Side-chain recognition between a minibinder and a HicA toxin

The target was a bacterial addiction module toxin of the HicA family, the toxic partner of a toxin–antitoxin pair.

Target sequence: MVASCIHRTSSRRSATIVSSLTPVDYKKFDKFLRYVGCEFVRQKGDHRIYHKANLKRPIVIPAVKDIPIFIILNNLRVLGISKEEYLHILNIKTK

Its site combined a largely nonpolar helical patch (Ile69, Phe70, Leu73) with a strand surface bearing His47 and Val60. Charged target residues, including Lys44, Arg57, Asp66 and Arg77, also lined the site. The binder was a three-helix protein of 86 residues.

Starting binder sequence: DEKERRKRKAKREYRKFLKAAERIAKENEGKPVSEKEKKELYRDMMVAKKAIKAYPELLPDPDIRKEEIKGTFDMMEEIYEKVVNQ

Predicted starting complex, target first:
């Protein structure tokens, strides 16, 4: 069973927020990752690798200006972070 | 070029699926989703999956690319099931 914020969308906020996700610059996503406790490991060519304790796998993002939404969502699933929490952090802590 | 076109299509079709899922869930809140709407959402999901699969390099790390594709597809299936079984 997935414990992601999408699976918990019995909340009306979850359903509304899915359509508001937009591509994000990797520098902004880097700030989000650091805020939630990920550590930058290395950049491997055109992608960046992050680690956090108890993850099933490392967090990997492309070093691009517009990270695709499905990459964002898959990484949130790995982190166990809801879409609502992500958007809150993204809009307040990474401006 | 061809890579950029496939990249744009994958991104577009995925967002289209998400918007359709949200719309159908909202319009039918607390009521059964019609068979027509179930079929339309399923088609949107499969079109998005096909577009993502056609450009696997969009997923940046070849060492975990298969897992990333599976995770993305699993999440899309979960969204579909939640909407059509509400």
């Amino acid at each position: 069973m997935v414990a992601s914020c999408i699976h918990r969308t019995s909340s009306r906020r979850s359903a509304t927020i899915v359509s508001s996700l937009t591509p994000v610059d990797y520098k902004k996503f880097d700030k989000f990752l650091r805020y939630v406790g990920c550590e930058f490991v290395r950049q491997k060519g055109d992608h960046r690798i992050y680690h956090k304790a108890n993850l099933k796998r490392p967090i990997v993002i492309p070093a691009v200006k517009d990270i695709p939404i499905f990459i964002i969502l898959n990484n949130l699933r790995v982190l166990g972070i809801s879409k609502e929490e992500y958007l809150h952090i993204l809009n307040i802590k990474t401006k | 070029d061809e890579k950029e076109r496939r990249k744009r299509k994958a991104k577009r079709e995925y967002r289209k699926f998400l918007k359709a899922a949200e719309r159908i869930a909202k319009e039918n809140e607390g009521k059964p989703v019609s068979e027509k709407e179930k079929k339309e959402l399923y088609r949107d999901m499969m079109v998005a999956k096909k577009a993502i699969k056609a450009y696997p390099e969009l997923l940046p790390d070849p060492d975990i690319r298969k897992e990333e594709i599976k995770g993305t597809f699993d999440m899309m299936e979960e969204i579909y099931e939640k909407v059509v079984n509400q």

All structures and binding outcomes were computational predictions, untested by experiment. Each step edited the parent sequence, meaning the best design up to that point.

The first step, K11Q in helix 1, raised predicted affinity sharply. Binder Lys11 had formed a salt bridge with target Asp66 and touched Pro68. In a shifted pose, glutamine lay against target Pro23, Pro68 and Ile69 and hydrogen-bonded to the Ile69 backbone. A neutral side chain may have suited these nonpolar neighbours better. The variant became the parent sequence.

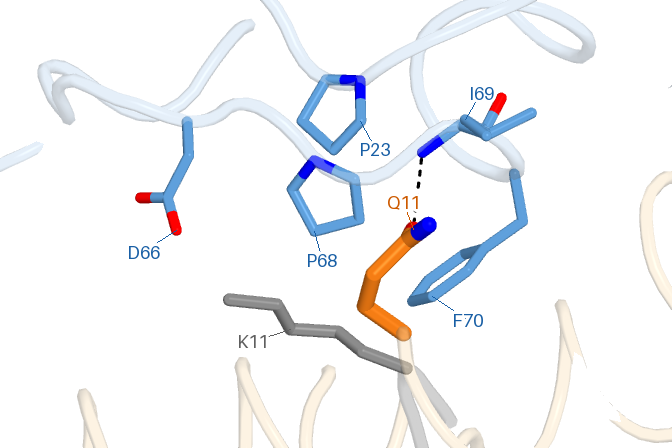
K11Q (old side chain gray, new orange) with target Pro23, Asp66, Pro68, Ile69 and Phe70 in blue. Throughout, dashed lines are the polar contacts of just the one model drawn; some don't hold up in repeat predictions, and the text doesn't count them.

Y14A in helix 1, with E67F and T72V in helix 3, made predicted binding stronger. As the pose shifted, binder Phe67 covered target Arg57, Pro58 and Val60, where glutamate had made little contact, and valine added target Asn74 to threonine's contact with Phe70. This packing perhaps outweighed the tyrosine's lost contacts with target Ile69 and Leu73. All three edits were kept.

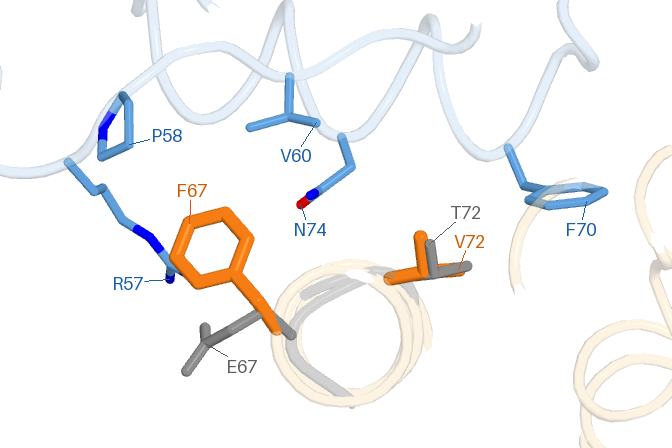
E67F and T72V by target Arg57, Pro58, Val60, Phe70 and Asn74, with the old binder superposed on the new pose.

With R15E, Y55L and E78R, one in each helix, predicted affinity fell steeply. Removing binder Arg15 cost a hydrogen bond to the target's Leu21 backbone, and leucine gave up most of the tyrosine's packing against target Pro68 and Phe70. Binder Arg78 replaced a salt bridge to target Arg77 with a pairing of like charges.

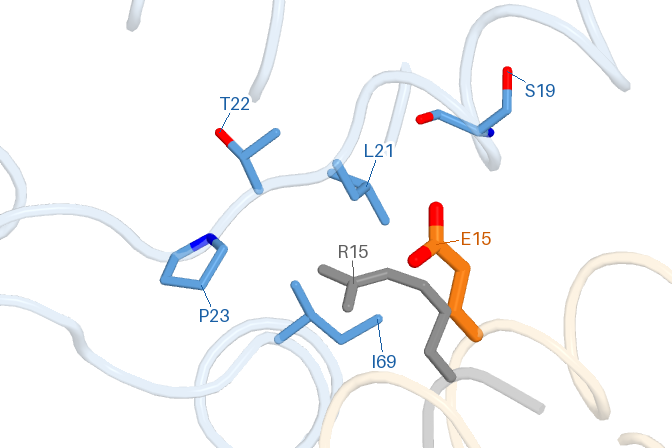
R15E near target Leu21 and Ile69.

K7R, D61A and M75I left the design far less likely to bind, by the model. In the parent sequence, binder Lys7 and the loop residue Asp61 had paired with target Asp66 and Lys44, while the methionine lay across target Leu73, Asn74 and Arg77. The variant could not be placed reliably, so the cause remained uncertain.

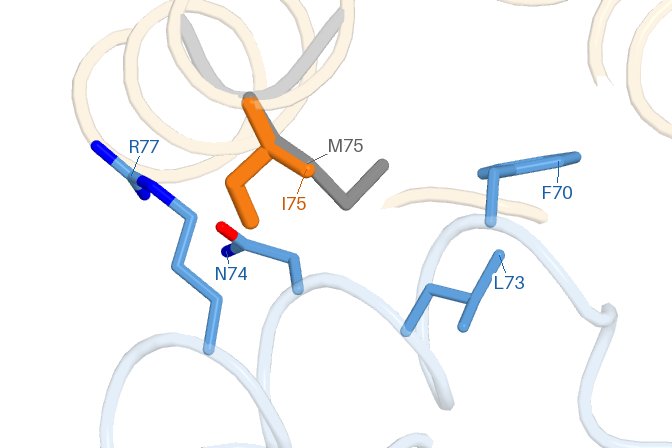
M75I, superposed on the earlier pose, with target Phe70, Leu73, Asn74 and Arg77.

Predicted binding was much weaker after Y55Q, F67W and D74H. Binder Trp67 kept the phenylalanine's partners, and position 74 stayed peripheral. Glutamine, however, lost the tyrosine's packing on target Pro68 and Phe70, making that missing ring the likeliest explanation.

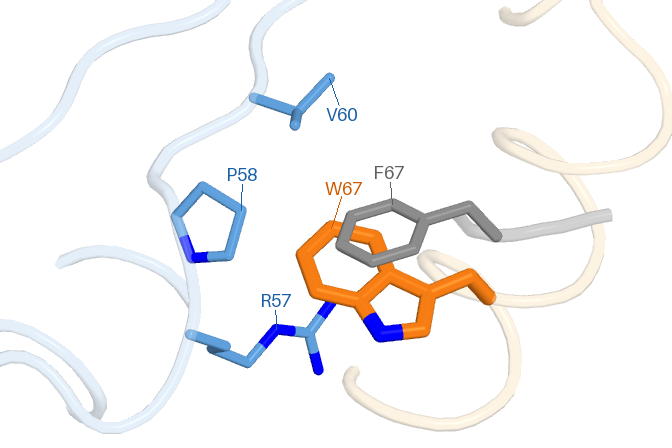
F67W against target Arg57, Pro58 and Val60.

The next step combined A14W, Y55M and L58M, and predicted affinity decreased greatly. Tryptophan reached target Ile69 and Leu73, and binder Met58 made a backbone hydrogen bond to target His47. Yet binder position 55 lost target Pro68, and binder Arg15 let go of target Leu21 and Ile69, possibly displaced by the bulky ring beside it.

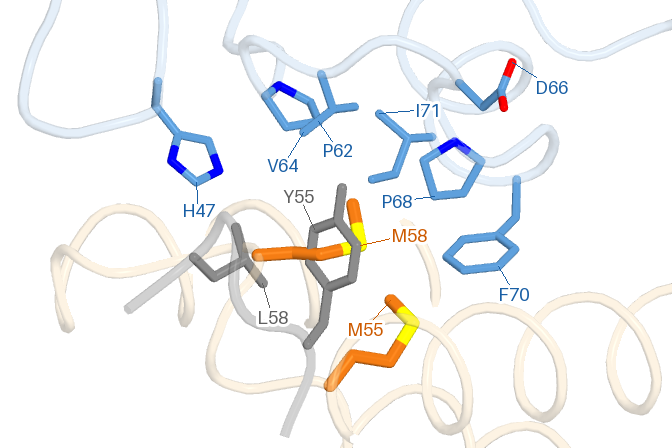
Y55M and L58M near target His47, Pro68 and Phe70.

A14E alone caused a large fall in predicted affinity. The alanine had rested on target Phe70, and the variant had no dependable bound arrangement. Burying a carboxylate against that aromatic ring was probably too costly.

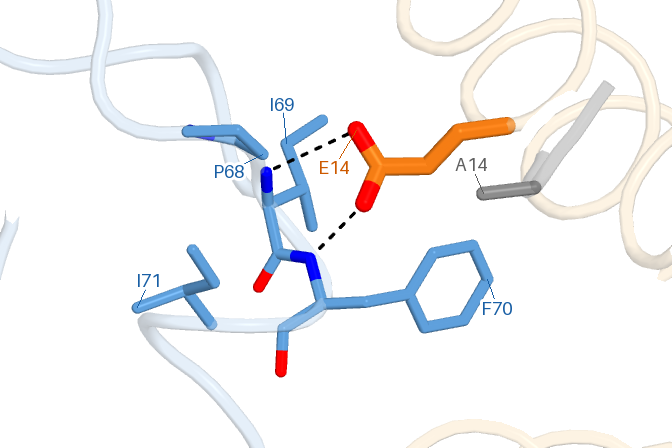
A14E beside target Pro68, Ile69, Phe70 and Ile71.

E22Y, F67Y and E68F made predicted binding far weaker. Binder Tyr22 found no stable partner, Tyr67 lost the phenylalanine's packing, and position 68 moved from target Val60 to Ile71. Binder Tyr55 also left target Pro68 and Phe70, suggesting that the larger side chains fitted poorly together.

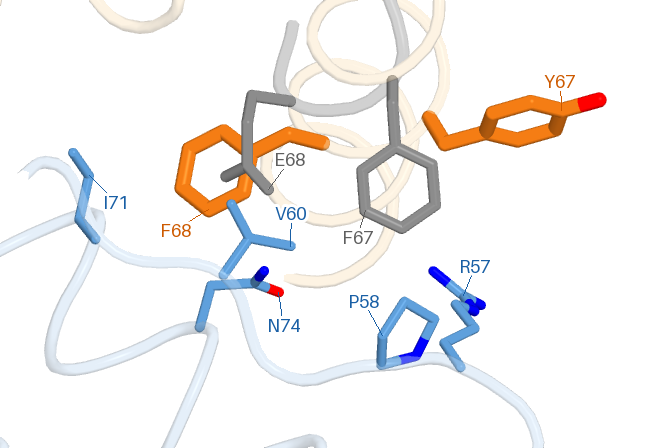
E68F and F67Y with target Arg57, Pro58, Val60 and Ile71.

Predicted affinity rose with K19E in helix 1 and P56L in helix 2. Like the lysine before it, binder Glu19 only grazed the target near Ser19, and position 56 had no lasting contact in either form. Binder Lys7 gained a hydrogen bond to the target's Asp66 backbone, but other contacts were lost, leaving no clear explanation. Both edits entered the parent sequence.

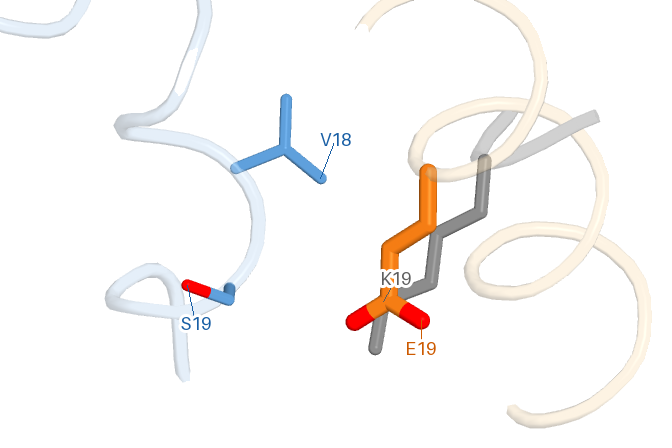
K19E near target Val18 and Ser19.

After A10F in helix 1 and D74Y in helix 3, predicted affinity decreased. Phenylalanine extended alanine's contact with target Phe70 to Pro68 and Ile71, and tyrosine leaned on target Arg77. The pose shifted, however, and helix 1 lost interactions with target Asp66, Ile69 and Leu73. The added bulk apparently disturbed the existing fit.

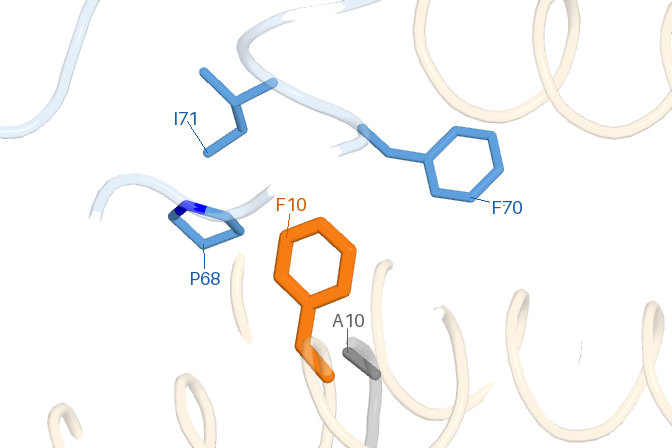
A10F against target Pro68, Phe70 and Ile71.

V72I, D74I and M75E, all in helix 3, made the design much less likely to bind, by the model. Binder Val72 and Met75 had both touched target Phe70, but their replacements met the target's N-terminus in a different pose. A charge in the methionine's largely nonpolar seat may have disfavored the original arrangement.

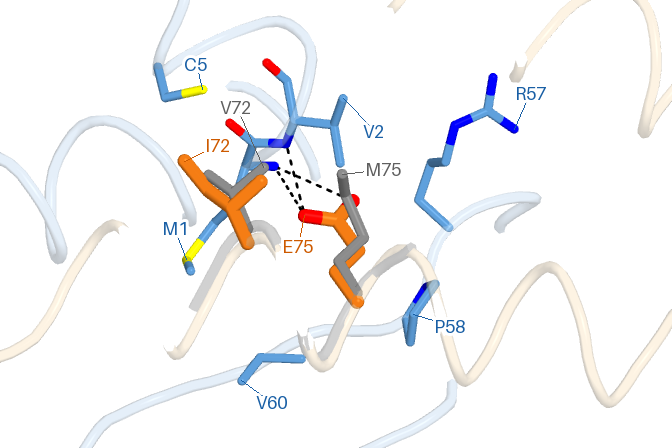
M75E and V72I by target Met1, Val2, Cys5 and Pro58, with the old binder superposed on the new pose.

E22D and D61H weakened predicted binding. From helix 1, binder Glu22 had reached the target's Val18 backbone and Lys83, and the shorter aspartate reached neither. In the binder loop, histidine traded a salt bridge with target Lys44 for contact with Gly45. Either loss could have contributed.

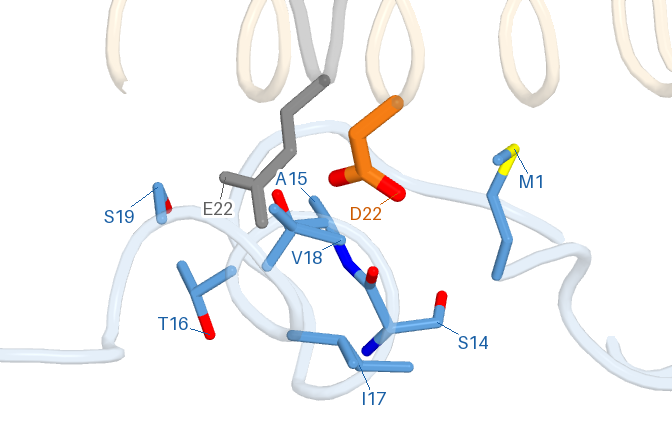
E22D near target Thr16, Ile17 and Val18.

The conservative edits K26R, E29D and E68D left predicted affinity about the same. Binder position 26 drew back from target Thr16, loop position 29 stayed outside the interface, and position 68 exchanged target Val60 for Ile71. The parent sequence was retained.

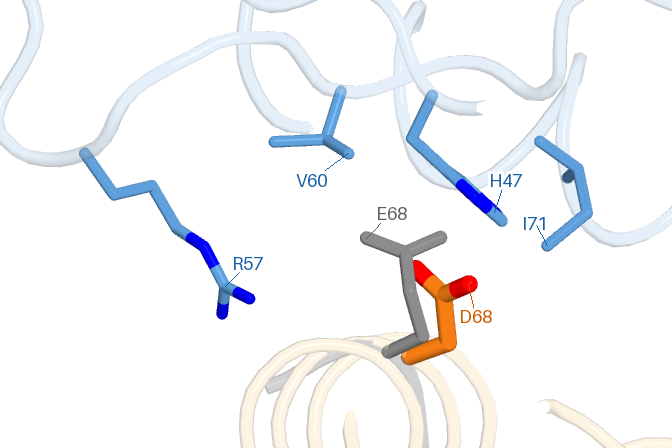
E68D with target Val60 and Ile71.

Predicted binding was essentially unchanged by E22K and E68K, which were not adopted. Binder Lys22 lost the glutamate's contacts, while Lys68 kept target Val60 and hydrogen-bonded to target Asn75. Either the effects cancelled or binder Glu22 mattered less than its contacts implied.

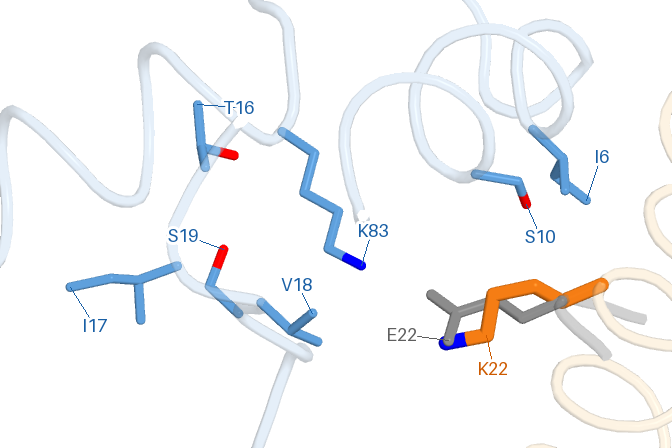
E22K near target Val18 and Lys83.

K3Y made no appreciable difference to predicted affinity and was set aside. At this early position in helix 1, neither side chain consistently reached the target.

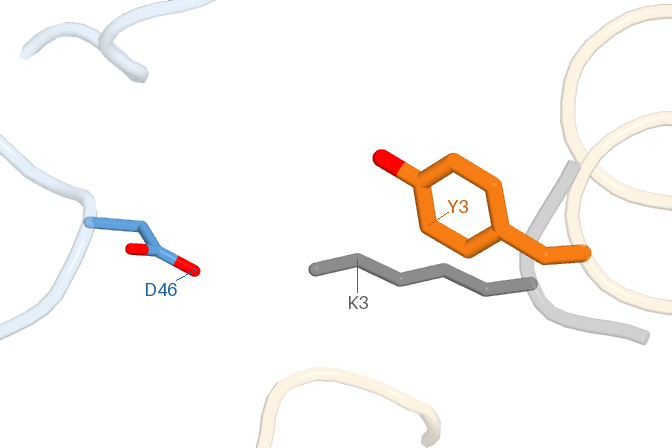
K3Y with target Asp46.

With L59I in the loop and E68L and G71E in helix 3, predicted affinity increased. Binder Gly71 had offered only a backbone hydrogen bond to target Arg77. Glutamate kept it, formed salt bridges with target Arg57 and Arg77, and hydrogen-bonded to target Asn74. Isoleucine and leucine preserved contacts with target His47 and Val60, respectively. Charge pairing was a plausible cause, though never isolated, and all three edits were carried forward.

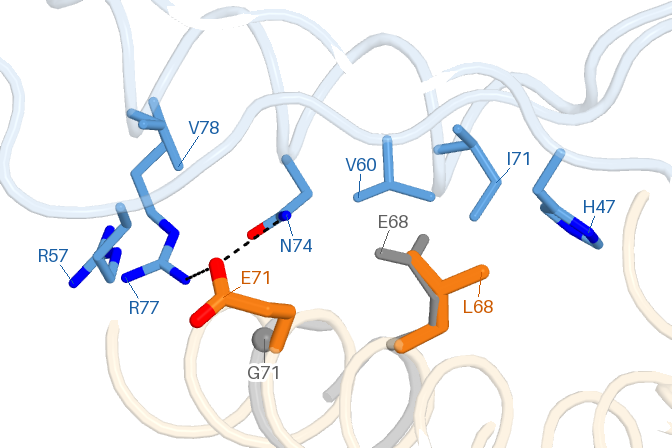
G71E and E68L among target Arg57, Val60, Asn74 and Arg77.

Q11A and D61E left predicted affinity roughly level and were not kept. Alanine lost the hydrogen bond to target Ile69, and glutamate touched target Lys44 without the former salt bridge. The earlier gain at binder position 11 may therefore have owed more to removing lysine than to glutamine's hydrogen bond.

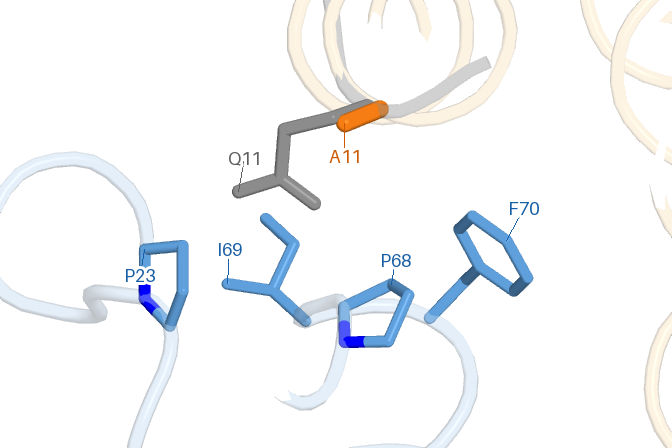
Q11A beside target Pro23, Pro68, Ile69 and Phe70.

After K7Y and V47K, the design was about as likely to bind, by the model, and the parent sequence stood. Binder Tyr7 still lay against target Asp66 and Pro68, with a hydrogen bond to the Asp66 backbone perhaps compensating for the lost salt bridge. Binder position 47, in helix 2, remained off the interface.

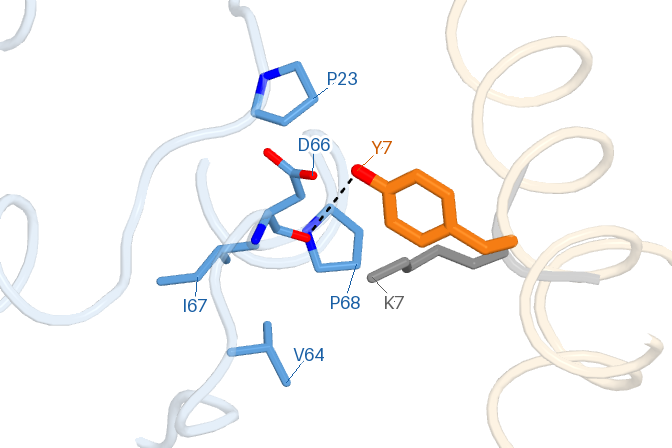
K7Y against target Asp66 and Pro68.

The best design overall carried K11Q, Y14A, K19E, P56L, L59I, E67F, E68L, G71E and T72V, and its predicted binding was far stronger than that of the start.

Final binder sequence: DEKERRKRKAQREARKFLEAAERIAKENEGKPVSEKEKKELYRDMMVAKKAIKAYLELIPDPDIRKFLIKEVFDMMEEIYEKVVNQ

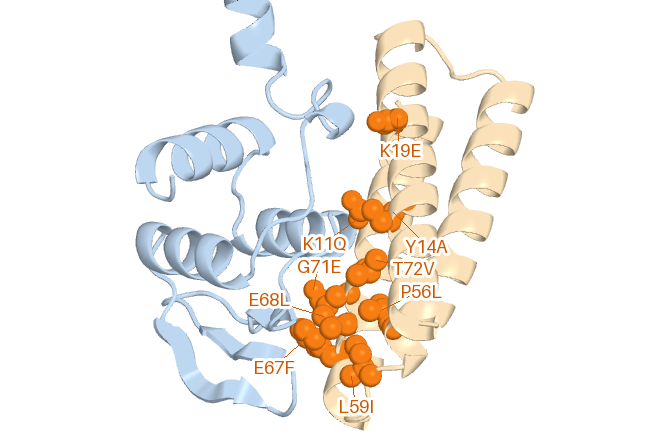
The final complex, with the target pale blue, the binder pale orange and side chains that differ from the start as orange spheres.

The predictions favored a binder that surrounded target Phe70 with small side chains at positions 10 and 14, an aromatic Tyr55, and nonpolar Ile52, Val72 and Met75. Binder Ile59, Ile64, Phe67 and Leu68 covered the target's His47 and Val60 surface. Around this core, the favored design set Glu71 and Glu78 against the target's arginines and Arg15 against its backbone, with a neutral residue at position 11. Binder positions 3, 7, 47 and 68 tolerated some variation.

The clearest things to avoid were lysine at binder position 11 and glutamate at 14. Replacing binder Arg15, Tyr55 or Met75, enlarging Ala10 or Phe67, or placing a positive charge beside target Arg77 also accompanied weaker predicted binding, though always alongside other edits.